# Nanobody design against an HTH psq-type domain-containing protein

Target, the HTH psq-type domain-containing protein of Portunus trituberculatus (possibly a single domain): MATKSPSASPTGGDTPKRARKTHTLEERLEVLDRAEKGQQNSVIQAALGMNEATVRCIKRNATKIQELAMRFFSKKNNKRKNSNR

Starting nanobody, numbered sequentially along the chain: DVQLVESGGGVVQPGGSLRLSCVASGYTSGILLMGWYRQAPGKEREKVAHIIKYGITDYADSAKGRFTISRDESKNTVYLQMNSLRPEDTAAYYCRAAHRRDDADYWGQGTLVTVSS

The predicted pose of the binder on its target:
């Protein structure tokens, strides 16, 4: 929080402690993989630093996340000359 | 890091069938997508089929209805069942794997399929 040292206002009121994190596809896939291996939600939460509601949401959307993974990794074919750098 | 070994290629007559296999070894625990590509002489490499860990499949139009991709998770193996083969299916067939934690795609050395009478 470099901005708070020289000119920042106090952190309590203006800095959101509960800013919602947008999770990457890889992070969401990790939740699904751990769930497939039988890990309980509390274990997944602790391992990945996610709240339980987030873990439940990812699991509820498993099919959509898996379809997104297919589209993403299909586009990483051998003819992509400029995207693997 | 990941090695892919294809097998099952050969010479068959039009209308024949072949089953290709690709065994993955090494750092396999994060392999999400496996699939098959092919390259005929003088042509660009093209997708034939993909399958992801969760069972969703995708096929090129030229493969639909004739080819079936499947996998055996316990053996880190993907298969391509090719039926009703045609001379235009003649190509080198390459196995591909994409790891969810690694930017690099992995490729096998290829197996040759020749369809001729």
């Amino acid at each position: 929080m470099a901005t708070k040292s020289p000119s920042a206002s106090p952190t309590g009121g203006d800095t959101p402690k509960r800013a919602r994190k947008t999770h990457t596809l890889e992070e969401r896939l990790e939740v699904l993989d751990r769930a497939e291996k039988g890990q309980q939600n509390s274990v997944i939460q602790a391992a990945l630093g996610m709240n339980e509601a987030t873990v439940r949401c990812i699991k509820r959307n498993a099919t959509k996340i898996q379809e997104l993974a297919m589209r993403f990794f299909s586009k990483k074919n051998n003819k992509r000359k400029n995207s693997n750098r | 890091d990941v090695q892919l070994v294809e097998s099952g290629g050969g010479v068959v007559q039009p209308g024949g069938s072949l089953r290709l296999s690709c065994v993955a070894s090494g750092y396999t625990s994060g392999i999400l997508l496996m699939g098959w590509y092919r390259q005929a002489p003088g042509k660009e490499r093209e997708k034939v089929a993909h399958i992801i860990k969760y069972g969703i499949t995708d096929y090129a139009d030229s493969a639909k209805g004739r080819f079936t991709i499947s996998r055996d998770e316990s053996k880190n193996t993907v298969y391509l069942q090719m039926n009703s083969l045609r001379p235009e299916d003649t190509a080198a067939y390459y196995c591909r794997a994409a790891h969810r934690r690694d930017d690099a795609d992995y490729w096998g050395q290829g197996t040759l399929v020749t369809v001729s009478s």

All structures and outcomes here came from computational prediction, and none was measured in a lab.

## p.Arg101Gly/p.Asp102Tyr

In the binder's CDR3, Arg101 formed salt bridges with target Glu26 and Glu30, while Asp102 grazed target Lys76. The calculation disfavored the pair, and the starting design remained the parent. The variant could not be placed reliably, perhaps because glycine removed a positive charge facing an acidic patch.

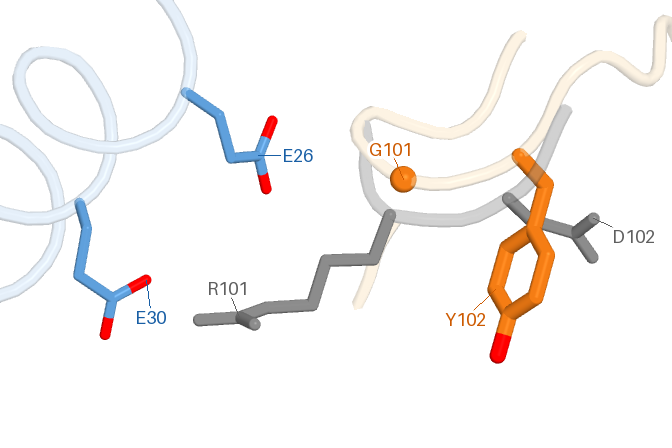
The p.Arg101Gly/p.Asp102Tyr site with target Glu26 and Glu30; close-ups show old side chains in gray, new ones in orange and target residues in blue. The close-ups each come from a single predicted structure, whose polar contacts are dashed; the text counts only contacts that most of the models share.

## p.Leu32Val/p.Tyr106Trp

Binder Leu32 in CDR1 rested against target Phe73, and Tyr106 in CDR3 had no consistent partner. Predicted affinity increased, making this variant the parent.

Val32 touched both Leu29 and Phe73 of the target, whereas Trp106 still found no lasting contact. Elsewhere, binder Ile52 reached target Ala69 and Tyr54 reached Glu36. Binder Glu73 no longer sat near the like-charged target Glu36, although Arg100 lost its salt bridge to Glu26. The compact valine may have suited this hydrophobic patch, but neither mutation was tested alone.

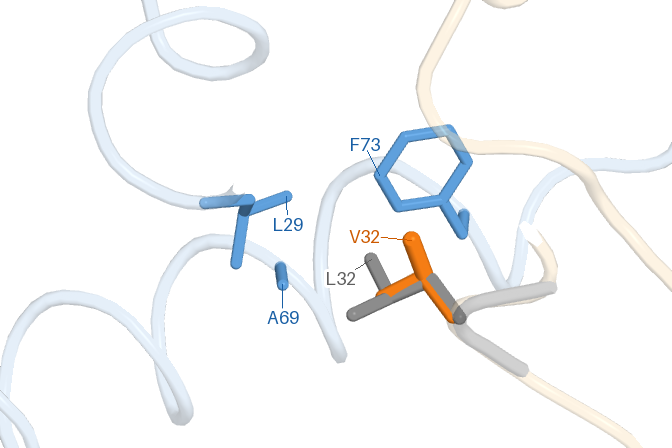
The p.Leu32Val mutation with target Leu29, Ala69 and Phe73, the old binder superposed on the new pose.

## p.Tyr54Phe/p.Arg100Tyr

Tyr54 in CDR2 lay against target Glu36 and Gln66. Arg100 in CDR3 contacted target Leu29 and formed a salt bridge with Glu30. The variant underperformed the parent in silico.

Phe54 added contacts with target Leu32 and Asp33, and Tyr100 touched Glu26, Leu29 and Phe73 while hydrogen bonding to Glu30. The extra packing may not have repaid the loss of a positive charge beside the target's acidic residues.

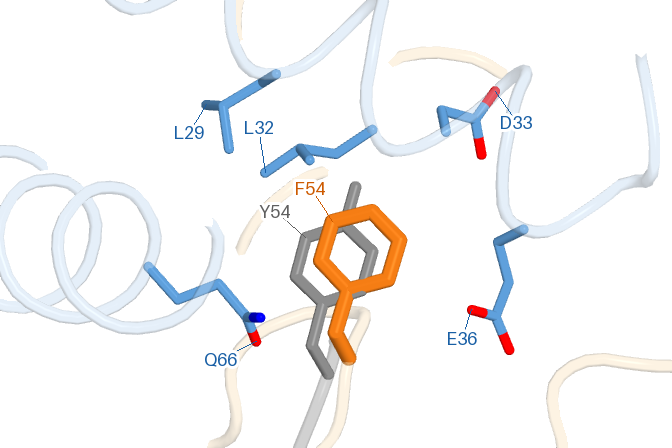
The p.Tyr54Phe mutation with target Leu29, Leu32, Asp33, Glu36 and Gln66.

## p.Leu33Tyr/p.Trp106Phe

The binder's Leu33 in CDR1 leaned on target Phe73, while Trp106 had no regular contact. The predicted effect was strongly negative, and no reliable pose emerged. A large, polar-tipped tyrosine may have crowded Phe73, though a contribution from Phe106 could not be excluded.

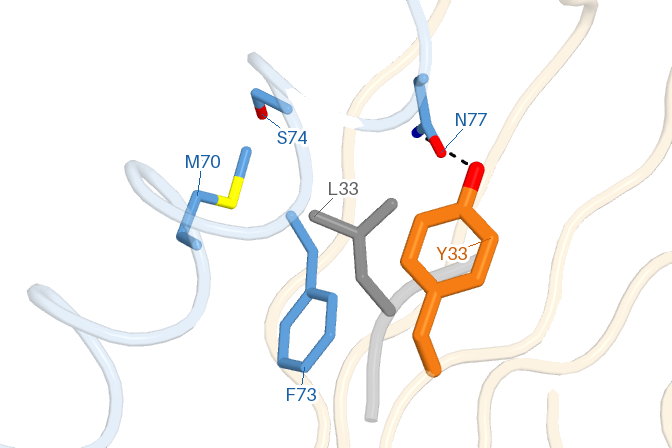
The p.Leu33Tyr mutation with target Met70, Phe73, Ser74 and Asn77.

## p.Ile56Gly/p.Ala104Gly

Ile56 in CDR2 sat against target Gln66 and Glu67, and Ala104 in CDR3 touched target Arg80. The two glycines were predicted to be highly deleterious. The complex became uncertain, plausibly because glycine both removes packing surface and makes loops more flexible.

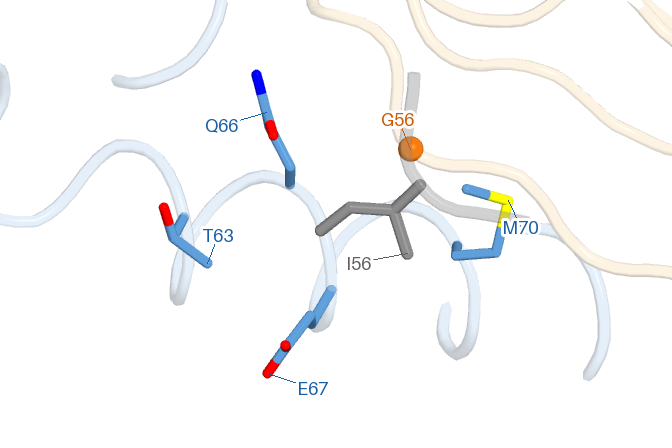
The p.Ile56Gly mutation with target Thr63, Gln66, Glu67 and Met70.

## p.Ile52Thr/p.Arg100Trp

In CDR2, Ile52 covered target Gln66, Ala69 and Met70, while Arg100 held its salt bridge with target Glu30. Predicted affinity decreased sharply, leaving no dependable pose. Threonine brought a hydroxyl to a largely nonpolar contact, and tryptophan replaced a charge with a bulky ring; either could have been responsible.

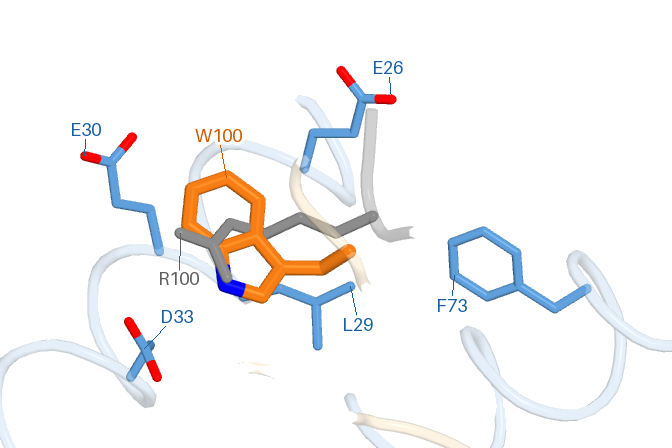
The p.Arg100Trp mutation with target Glu26, Leu29, Glu30, Asp33 and Phe73.

## p.Tyr54Asp/p.Asp105Ala

Binder Tyr54 contacted target Glu36 and Gln66. Asp105 in CDR3 touched target Lys76 and Asn77 and hydrogen bonded to the Asn77 backbone. This combination was heavily disfavored by the calculation, which found no convincing arrangement. Aspartate at 54 probably placed a negative charge near Glu36, while alanine at 105 removed an acidic group from a lysine-rich region of the target.

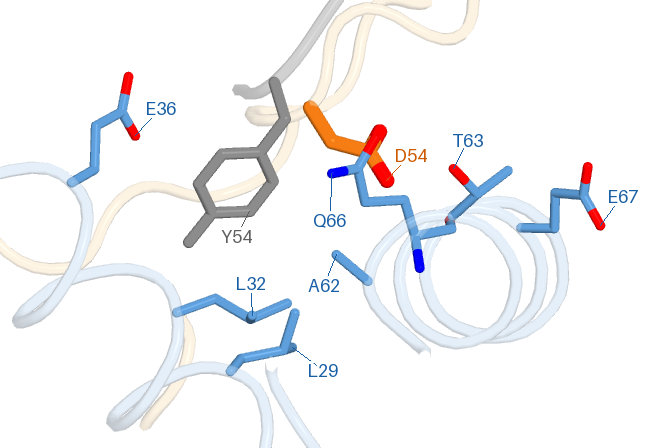
The p.Tyr54Asp variant overlaid on the parent's pose, with target residues including Leu29, Glu36 and Gln66.

## p.Ile52Val/p.Asp105Glu

In this round, the binder residues replaced were Ile52, on target Gln66, Ala69 and Met70, and Asp105, on target Lys76 and Asn77. The variant outperformed the parent in silico by a wide margin and replaced it, carrying Val32 and Trp106 forward.

Val52 retained Gln66 and Met70, while Glu105 only brushed Lys76, Asn77, Asn78 and Arg80. Binder Lys53 gained a salt bridge with target Glu36 and packed against it and Gln66. The binder also lost contacts from Tyr54 to Glu36 and Ile56 to Glu67, and a hydrogen bond from Arg96 to the Ser74 backbone.

The new side chains' own contacts did not explain the gain. A smaller, still nonpolar residue at 52 may have let CDR2 settle differently, but the two mutations were not separated.

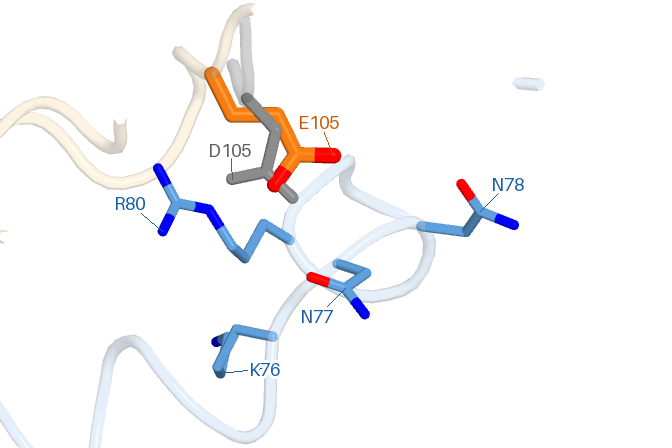
The p.Asp105Glu mutation with target Lys76, Asn77, Asn78 and Arg80, the old binder superposed on the new pose.

## p.Val32Thr/p.Arg101His

Binder Val32 touched target Leu29 and Phe73, and Arg101 now lay against target Glu26. The predicted effect was markedly negative, with no trustworthy pose. Threonine has valine's shape but is polar, which may have suited the hydrophobic patch poorly. Histidine, mostly uncharged at neutral pH, would also offer Glu26 less attraction.

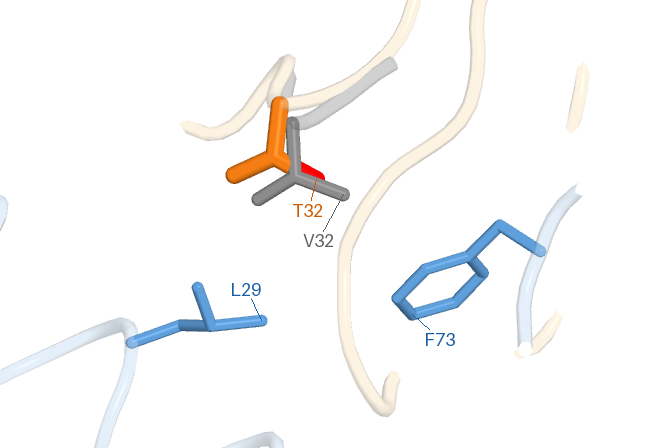
The p.Val32Thr variant overlaid on the parent's pose, with target Leu29 and Phe73.

## p.Lys53Leu/p.Tyr54Val

In CDR2, Lys53 contacted target Gln66 and formed the salt bridge with Glu36, while Tyr54 spanned target Ala62, Thr63 and Gln66. Predicted affinity decreased greatly.

Leu53 kept only Gln66, and Val54 touched only Glu36. The likely cost was the loss of both an ion pair and the ring's broad packing surface.

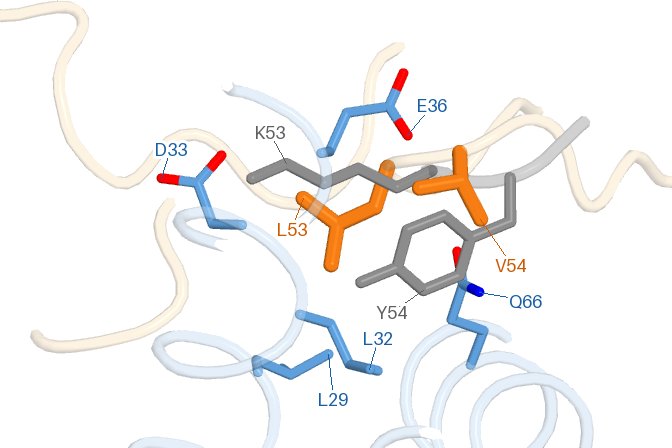
The p.Lys53Leu/p.Tyr54Val pair with target residues including Asp33, Glu36 and Gln66, the old binder superposed on the new pose.

## p.Tyr54Trp/p.Ala98Tyr

Binder Tyr54 rested on target Ala62, Thr63 and Gln66, and Ala98 in CDR3 sat against target Phe73. The calculation strongly disfavored the larger residues and could not settle on a complex. A tyrosine in alanine's small space may have collided with Phe73, and tryptophan may have fitted poorly at 54.

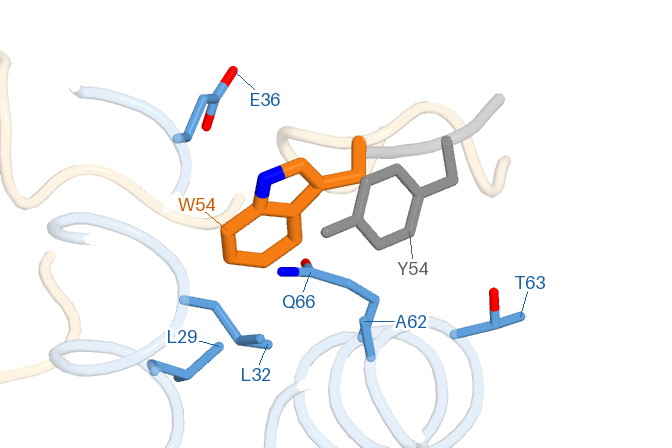
The p.Tyr54Trp variant overlaid on the parent's pose, with target residues including Ala62, Thr63 and Gln66.

## p.Ser29Pro/p.Arg101Gly

The binder's Ser29 in CDR1 hydrogen bonded to target Asp33 and Lys37, while Arg101 contacted target Glu26. This variant fell far short of the parent in silico.

Pro29 made no persistent contact, and Gly101 scarcely reached Glu26. Proline has neither a hydroxyl nor a backbone NH, so lost hydrogen bonds probably compounded the missing charge at 101.

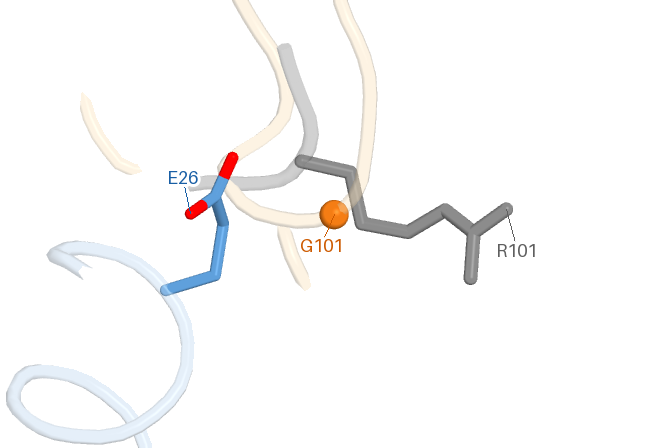
The p.Arg101Gly mutation with target Glu26.

## p.Val32Gln/p.Arg100Tyr

Binder Val32 sat between target Leu29 and Phe73. Arg100 by now ran along target Glu26, Leu29 and Glu30 and formed a salt bridge with Asp33. The pair was predicted to be severely deleterious, and its placement was unreliable. Tyr100 had still allowed a pose in an earlier parent, which hinted that the long, polar glutamine added to the damage.

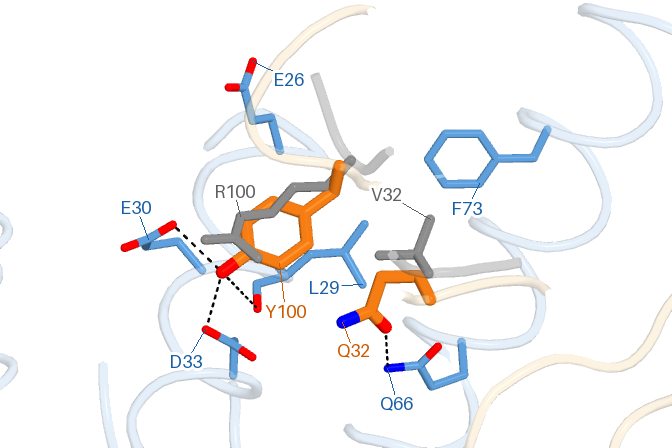
The p.Val32Gln/p.Arg100Tyr pair with target residues including Leu29, Glu30, Asp33 and Phe73.

## p.Asp58Tyr/p.Arg96Thr

Asp58 in CDR2 touched target Met70, and Arg96 in CDR3 hydrogen bonded to the backbone of target Phe73. Predicted affinity dropped steeply, and no credible pose remained. Threonine was probably too short to preserve that bond, while tyrosine may have crowded Met70.

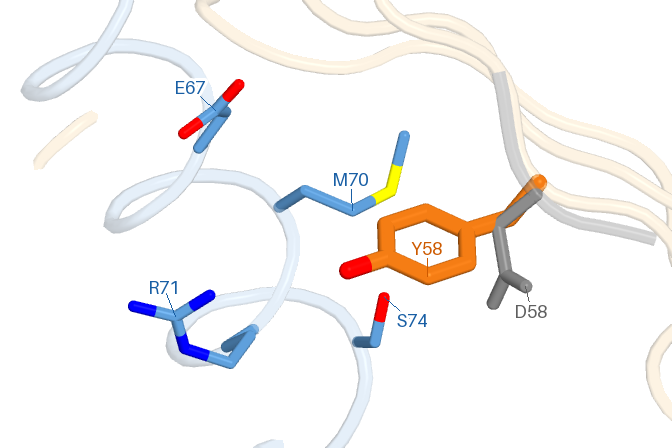
The p.Asp58Tyr variant overlaid on the parent's pose, with target Glu67, Met70, Arg71 and Ser74.

## p.Val32Leu/p.Lys53Ser

Binder Val32 contacted target Leu29 and Phe73, and Lys53 paired with target Glu36. The predicted effect was strongly negative, with the binding mode unresolved. Leucine at 32 had been compatible with a pose in the starting design, so losing the lysine's salt bridge seemed the likelier cause.

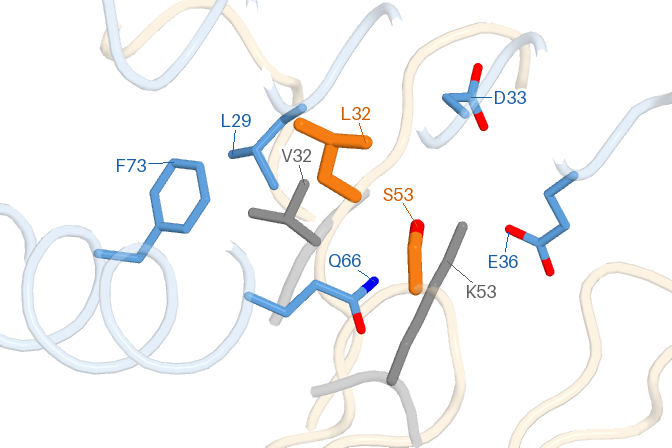
The p.Val32Leu/p.Lys53Ser pair with target Leu29, Asp33, Glu36, Gln66 and Phe73.

## p.His50Tyr/p.Arg100Lys

His50 in CDR2 lay against target Met70 and Ser74, hydrogen bonding to the latter, while Arg100 paired with target Asp33. The variant greatly underperformed in silico and yielded no well-defined complex. Tyrosine may have been too long for the Ser74 bond. Lysine kept the charge at 100 but lacked arginine's broad guanidinium group, which may also have mattered.

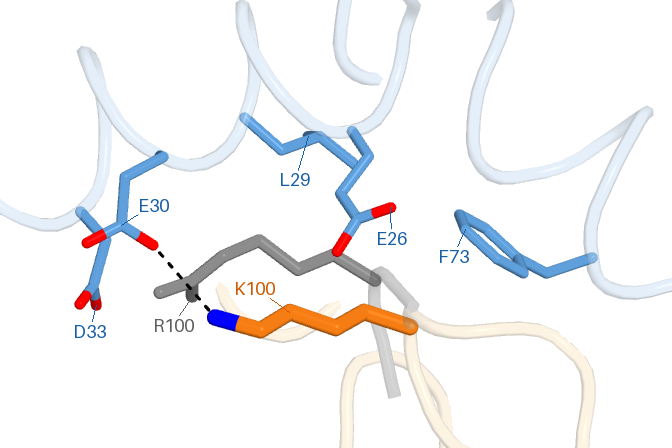
The p.Arg100Lys mutation with target Glu26, Leu29, Glu30, Asp33 and Phe73.

## p.Ile51Leu/p.Asp102Glu

Ile51 in CDR2 made only glancing contact with target Met70, and Asp102 in CDR3 rested on target Phe72. These conservative mutations were predicted to be highly deleterious, and no reliable pose was found. The contacts offered little explanation, though altered loop shape was possible.

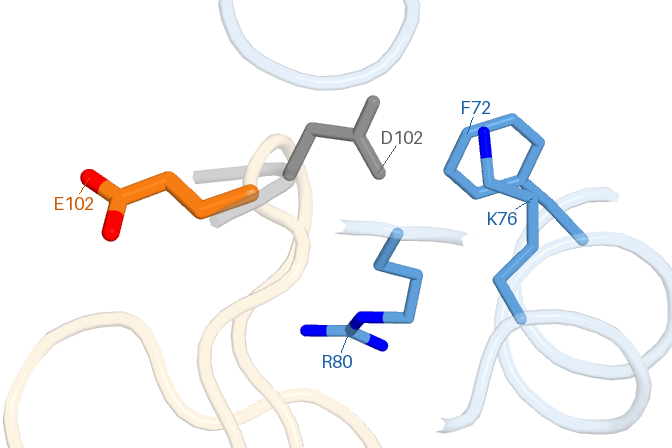
The p.Asp102Glu variant overlaid on the parent's pose, with target Phe72, Lys76 and Arg80.

## Final design

The best design carried p.Leu32Val/p.Ile52Val/p.Asp105Glu/p.Tyr106Trp. The calculation favored it strongly over the start and modelled its interface with confidence.

Final sequence: DVQLVESGGGVVQPGGSLRLSCVASGYTSGIVLMGWYRQAPGKEREKVAHIVKYGITDYADSAKGRFTISRDESKNTVYLQMNSLRPEDTAAYYCRAAHRRDDAEWWGQGTLVTVSS

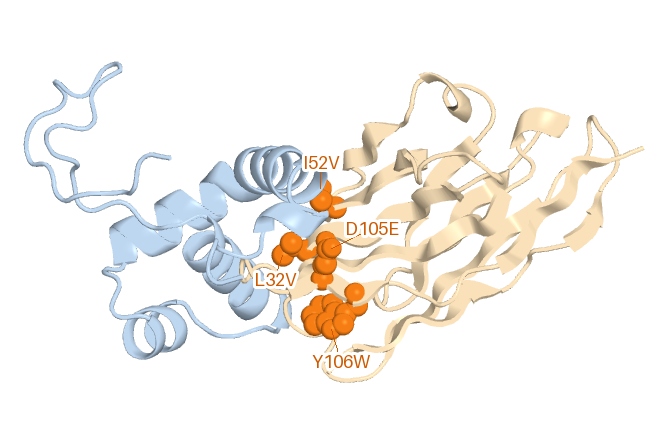
The whole final complex, with the target in pale blue, the binder in pale orange and side chains that differ from the start as orange spheres.

## What the predictions favored

Because all mutations came in pairs, preferences at single positions remained inferences. The target's hydrophobic Leu29, Met70 and Phe73 appeared to want modest nonpolar side chains, supplied by binder Val32, Leu33, Val52 and Ala98. Beside them, binder Tyr54 and Ile56 covered the area around target Gln66.

The target's acidic Glu26, Glu30, Asp33 and Glu36 were best matched by positive charges at binder Lys53, Arg100 and Arg101. Hydrogen bonds ran from binder Ser29 to target Asp33 and Lys37, from His50 to Ser74, and from Arg96 to the Phe73 backbone. Binder Glu105 and Trp106 accompanied the gains without making firm contacts.

The predictions argued against polar residues at binder positions 32 and 52, large rings at 33, 50, 58 and 98, and glycine at contacting loop positions. They also disfavored every tested replacement of Lys53, Tyr54, Arg100 or Arg101. The favored changes were conservative ones that preserved the surrounding charges, although similar chemistry alone did not guarantee a predicted gain.